# Side-chain replacements in a minibinder against the copper chaperone CopZ

Target, CopZ from Actinomycetes: MQKAGADAVAHPPPDHRPSTRGVEMATATYTVTGMTCEHCVASVKEEVGEIPGVTGVDVDLASGRLDVTSEGDVDRSAVESAVTEAGYQLS

Starting minibinder: PEELVRLVRERLRRVRPLAEGMSRAEMREFLLGSAERAIRKYGRKYSEAQKEIVRRRARFIIEELVN

Predicted starting complex, target first:
Amino acid sequence: MQKAGADAVAHPPPDHRPSTRGVEMATATYTVTGMTCEHCVASVKEEVGEIPGVTGVDVDLASGRLDVTSEGDVDRSAVESAVTEAGYQLS
Amino acid sequence: PEELVRLVRERLRRVRPLAEGMSRAEMREFLLGSAERAIRKYGRKYSEAQKEIVRRRARFIIEELVN
């Protein structure tokens, strides 16, 4: 009988520890296209504000700038989904 | 469909302040949009007929909030 070759035993992946403690406030800036009116701004504020962790939303209609303030990190994909849900597009 | 109506009503009441300063027409557009999004988001388990009932109830709620 052949003895089993010693394939390198797969070590567990390196431990991943979050470096944040989850009490961190962050502000991210995005650009929204397609907004032409005040109810557009209100719709974006509504949808982005529903993302877990978001504590503040500021929208500038003229430039399309969206500032999202949150506890901890908020994924760009979550912001993109919220803006799309409101009817607009994240650049 | 009564659960969905409740969710829509609560959402409309909660977001109504975001429309302060808008004309009645703009406010109606905002609230209709909010209701449609809520129905799509929370109403996937309901039939089209049930969702239509909710839309009719939402329109009534919106007219009360706009006036």

All structures and effects on binding described here are computational predictions, not measurements.

## Arginine 16 to lysine and leucine 18 to arginine

The first round changes binder arginine 16 to lysine and leucine 18 to arginine, and is predicted to be strongly deleterious. Arg16 has no stable contact beforehand, whereas Leu18 rests against target Glu46. The variant cannot be placed reliably on the target. Loss of the leucine's nonpolar packing is a plausible cause, although the two effects cannot be separated. The starting sequence remains the working design.

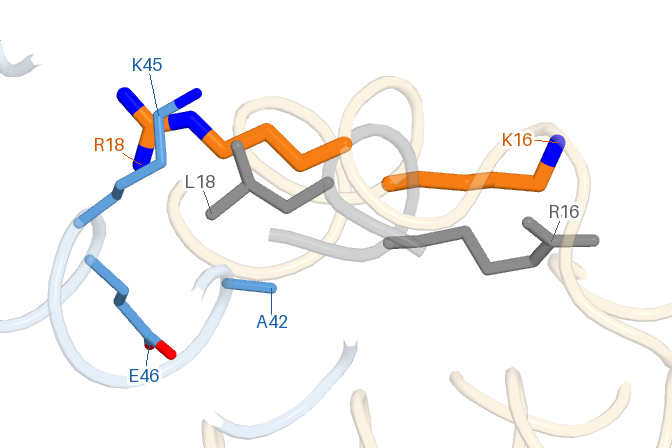
Leucine 18 to arginine and arginine 16 to lysine, with old side chains in gray, new ones in orange, and target Ala42, Lys45 and Glu46 in blue. In every panel, a dashed line is a polar contact in that particular model; a bond that most other predictions lack is treated as absent in the text.

## Serine 34 to asparagine

Changing serine 34 to asparagine ranks far worse and is discarded. The serine hydrogen-bonds to target Glu46, while the variant has no dependable binding mode. Asparagine can also donate hydrogen bonds, so its greater size may be the difficulty.

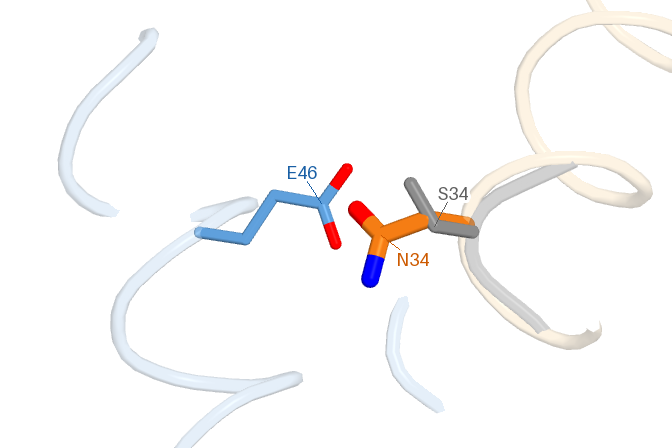
Serine 34 to asparagine, overlaid on the earlier pose beside target Glu46.

## Leucine 18 to isoleucine

The replacement of leucine 18 to isoleucine is predicted to destabilize the complex severely. Leucine lies against target Glu46, but its isomer yields no convincing arrangement of the chains. Isoleucine branches nearer the backbone, suggesting that shape matters here beyond hydrophobicity. Leu18 stays.

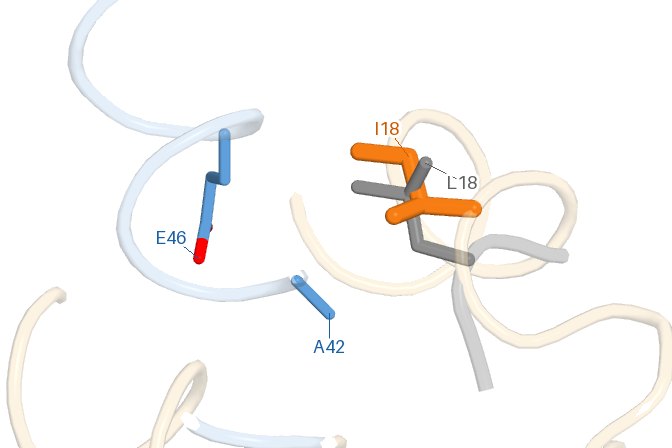
Leucine 18 to isoleucine, with target Ala42 and Glu46.

## Tyrosine 42 to lysine

Changing binder tyrosine 42 to lysine is predicted to be beneficial, and the variant becomes the working design. Neither side chain at this second-helix position touches the target consistently, so direct contacts do not explain the gain. Added positive charge may complement the acidic target surface from a distance.

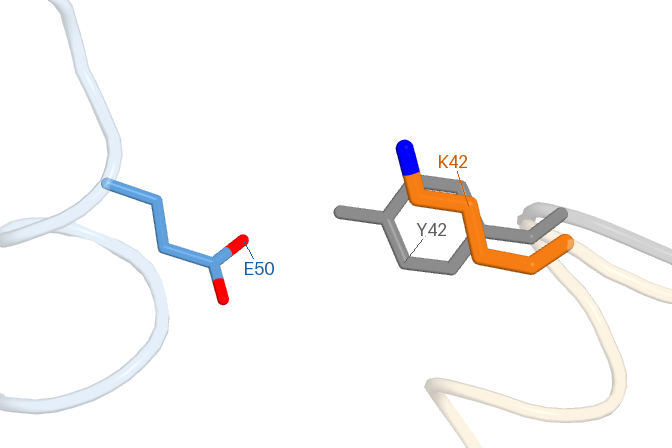
Tyrosine 42 to lysine, with target Glu50.

## Glutamate 26 to aspartate and arginine 40 to valine

Together, glutamate 26 to aspartate and arginine 40 to valine rank worse, and neither is kept. Glu26 leans against target Glu38, whereas Asp26 sets its negative charge close to that carboxylate. Val40 gives up the arginine's salt bridge to target Glu85. Repulsion, lost attraction or both could be responsible.

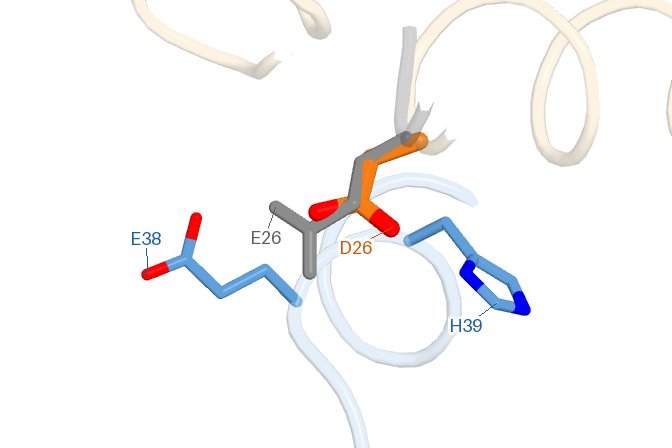
Glutamate 26 to aspartate, with target Glu38 and His39.

## Serine 34 to arginine and lysine 45 to glutamine

This round changes binder serine 34 to arginine and lysine 45 to glutamine, with a strongly deleterious prediction. The original loop lysine has no lasting target contact, while Ser34 bonds to target Glu46. No reliable complex emerges, and both replacements are dropped. Crowding at position 34 would agree with the asparagine result, but this pair does not isolate it.

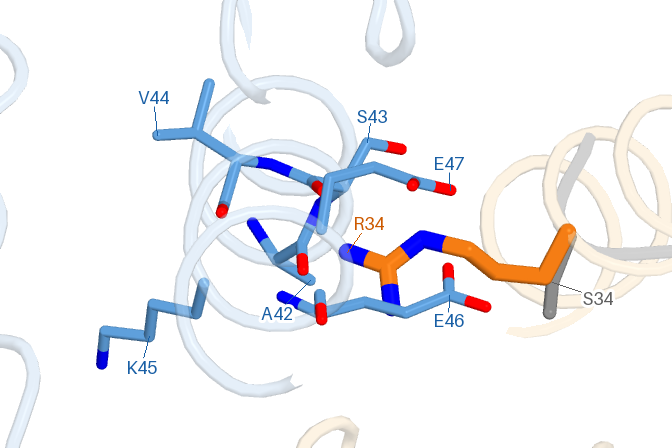
Serine 34 to arginine, overlaid on the earlier pose with target Ala42, Ser43, Val44, Lys45, Glu46 and Glu47.

## Phenylalanine 30 to leucine

A large destabilization is predicted for phenylalanine 30 to leucine, leaving the working design unchanged. From the second helix, the ring covers target His39, Ala42, Ser43 and Glu46. With leucine the binder's placement becomes uncertain, perhaps because a smaller aliphatic group cannot span this patch.

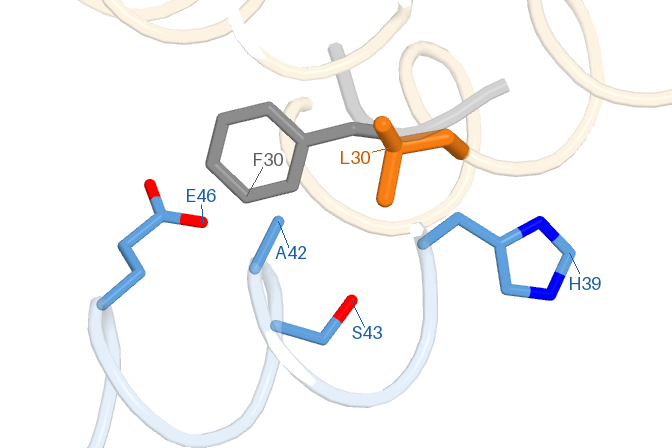
Phenylalanine 30 to leucine, with target His39, Ala42, Ser43 and Glu46.

## Methionine 22 to isoleucine and arginine 37 to lysine

Combining methionine 22 to isoleucine with arginine 37 to lysine ranks worse and is not retained. In the binder loop, Ile22 preserves packing against target Glu38 and His39. Lys37 keeps the salt bridges to target Glu46 and Glu47, but loses arginine's hydrogen bond to Ser43 and its contacts with Glu85 and Ala86. Binder Phe30 also parts from target His39. These losses suggest a cost at position 37 without excluding one at 22.

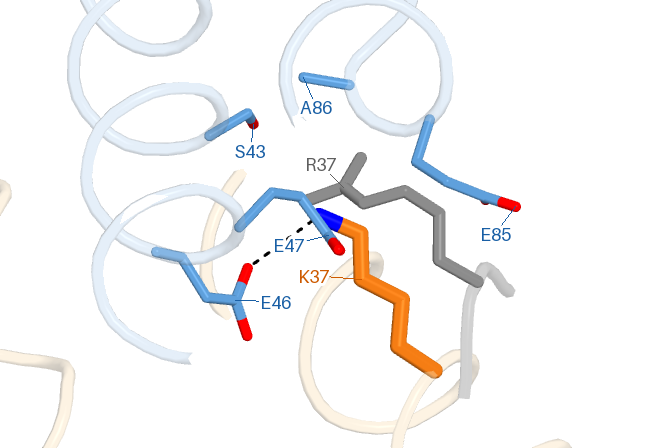
Arginine 37 to lysine in the paired variant, with target Ser43, Glu46, Glu47, Glu85 and Ala86.

## Arginine 37 to lysine

Alone, arginine 37 to lysine is predicted to be deleterious, so arginine stays. Both salt bridges survive, but the bond to target Ser43 and the packing against Glu47, Glu85 and Ala86 disappear. Binder Arg14 also loses its bridge to target Glu50, and binder Met22 and Glu26 leave target Glu38. Charge thus seems insufficient: arginine's broad guanidinium group can reach more partners than lysine's amine.

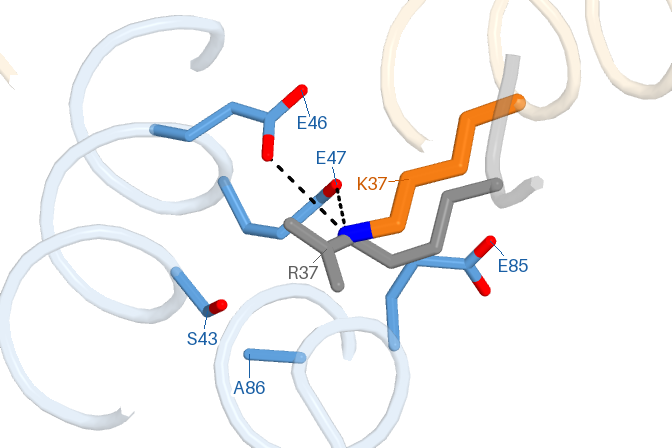
Arginine 37 to lysine alone, with target Ser43, Glu46, Glu47, Glu85 and Ala86.

## Phenylalanine 30 to threonine

Changing phenylalanine 30 to threonine ranks far worse and is set aside. The ring's packing along the target helix gives way to an ill-defined complex. As with leucine, the small, polar threonine probably supplies too little surface.

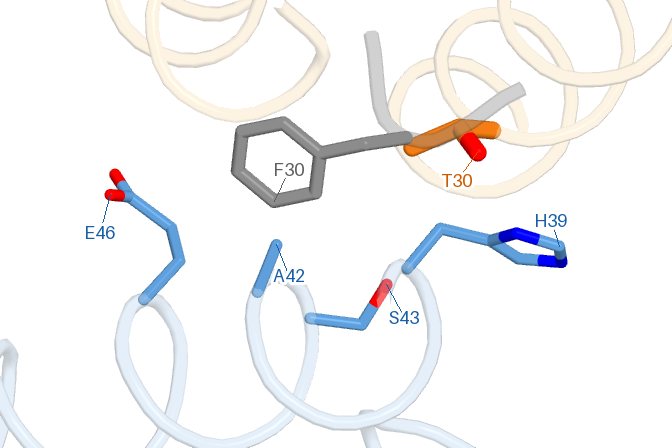
Phenylalanine 30 to threonine, with target His39, Ala42, Ser43 and Glu46.

## Leucine 7 to alanine and glutamate 64 to arginine

Leucine 7 to alanine and glutamate 64 to arginine are jointly predicted to stabilize the complex, and both enter the working design. These positions, in the first and third helices, make no persistent target contact before or after. Elsewhere, binder Glu26 gains hydrogen bonds to the backbone and side chain of target His39. A subtle repositioning or the more positive net charge might help, but neither replacement can be credited alone.

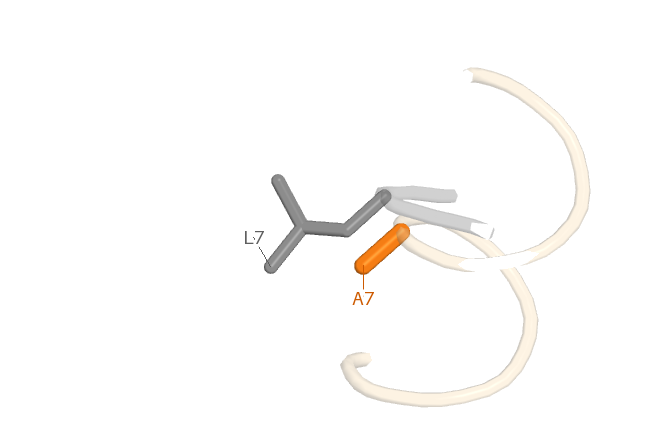
Leucine 7 to alanine, with no target residue near enough to draw.

## Phenylalanine 30 to tyrosine

The prediction for phenylalanine 30 to tyrosine is deleterious, and phenylalanine is retained. Tyr30 still meets target Ala42 and Ser43 and now hydrogen-bonds to Glu46, but no longer covers His39. Binder Glu26 loses both bonds to target His39, and binder Met22 loses target Glu38. Accommodating the hydroxyl apparently costs more than its new bond returns.

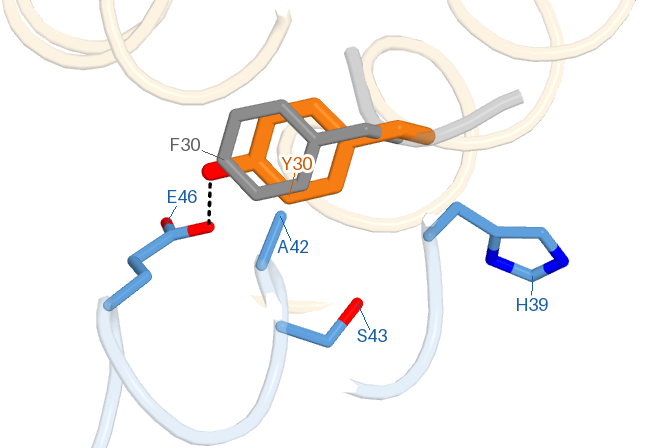
Phenylalanine 30 to tyrosine, with target His39, Ala42, Ser43 and Glu46.

## Alanine 25 to lysine

Changing alanine 25 to lysine is predicted to be neutral and is not carried forward. Neither residue engages the target steadily from this second-helix site. Extra positive charge evidently does not help everywhere.

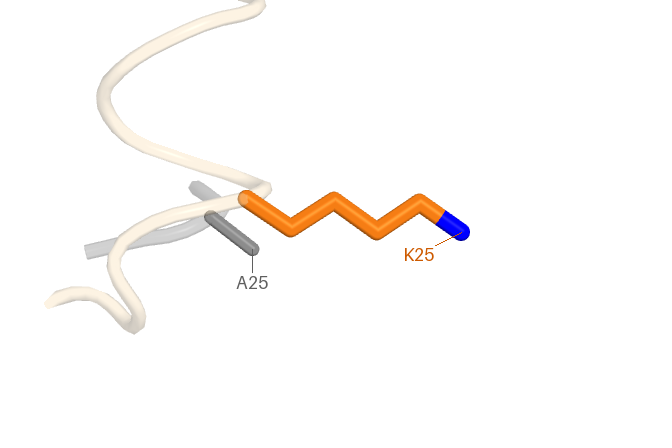
Alanine 25 to lysine, with no target residue within drawing range.

## Arginine 11 to glutamate

The charge reversal of arginine 11 to glutamate is predicted to destabilize the complex greatly. From the first helix, Arg11 forms salt bridges with target Glu46, Glu47 and Glu50. Glutamate would be expected to repel this cluster, and the variant finds no reliable docking position. The working design keeps arginine.

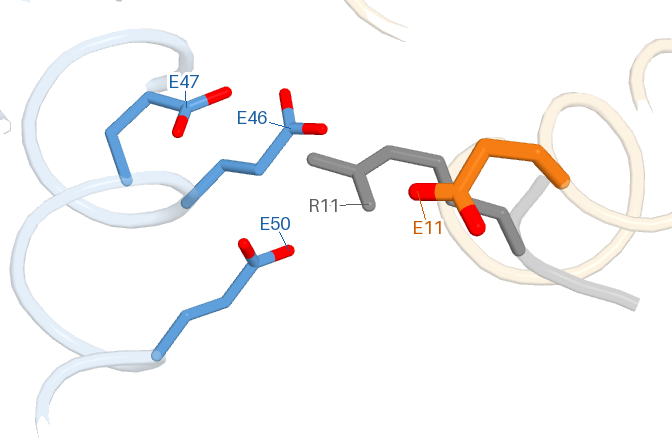
Arginine 11 to glutamate, with target Glu46, Glu47 and Glu50.

## Methionine 22 to leucine

Changing methionine 22 to leucine ranks better and updates the working design. Leucine maintains the loop's contacts with target Glu38 and His39, while packing against that histidine passes from binder Phe30 to binder Glu26. The less flexible leucine may seat the loop more favorably, although the contacts change too little to establish this.

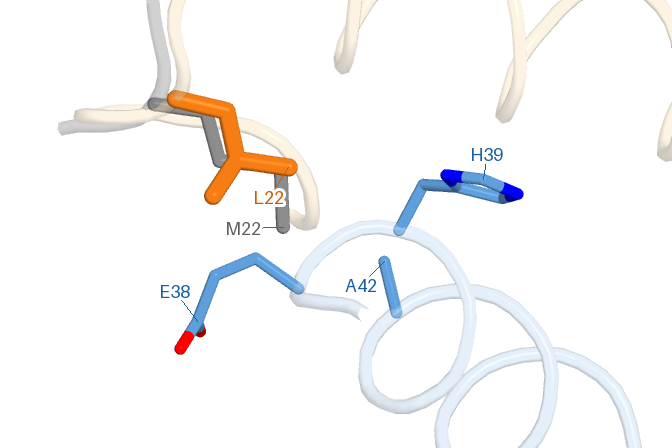
Methionine 22 to leucine, with target Glu38, His39 and Ala42.

## Alanine 7 to leucine and serine 34 to alanine

Reverting alanine 7 to leucine while changing serine 34 to alanine is predicted to be deleterious, and neither is adopted. Position 7 still lacks a stable target contact. Without the hydroxyl, Ala34 only grazes target Glu46, and binder Lys41 loses its bridge to target Glu50. The missing hydrogen bond is a likely cost, though the reversion may contribute.

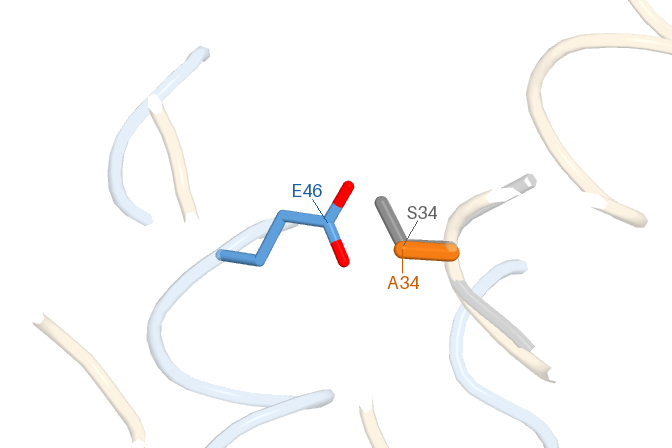
Serine 34 to alanine, with target Glu46.

## The resulting design and the preferences of CopZ

The best design overall is: PEELVRAVRERLRRVRPLAEGLSRAEMREFLLGSAERAIRKKGRKYSEAQKEIVRRRARFIIERLVN

It carries leucine 7 to alanine, methionine 22 to leucine, tyrosine 42 to lysine and glutamate 64 to arginine, and ranks far better than the start, with a confidently predicted interface.

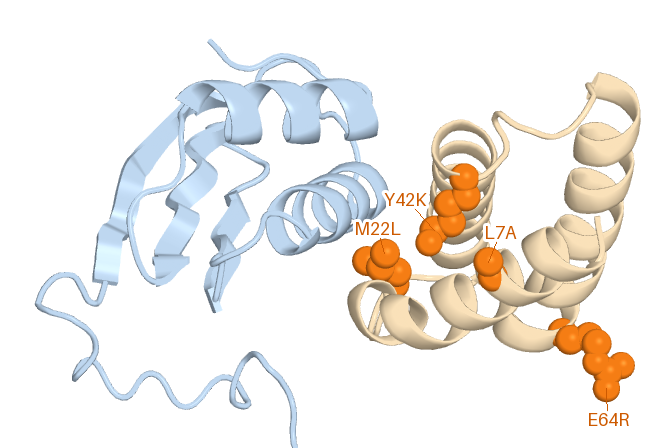
The final complex, with the target in pale blue, the binder in pale orange and side chains that differ from the start as orange spheres.

The predictions favor a positive binder face opposite target Glu46, Glu47, Glu50 and Glu85, supplied by Arg11, Arg37, Arg40 and Lys41, with arginine preferred to lysine at 37. They also favor closely fitted packing: binder Val15 and Leu18 against target Glu46, Leu22 against target Glu38 and His39, and Phe30 across target Ala42, Ser43 and Glu46. Hydrogen bonds from binder Ser34 to target Glu46 and from binder Glu26 to target His39 complement this packing.

On the same predictions, a binder should avoid negative charge at 11, isoleucine at 18, smaller or hydroxylated side chains at 30, and added bulk at 34.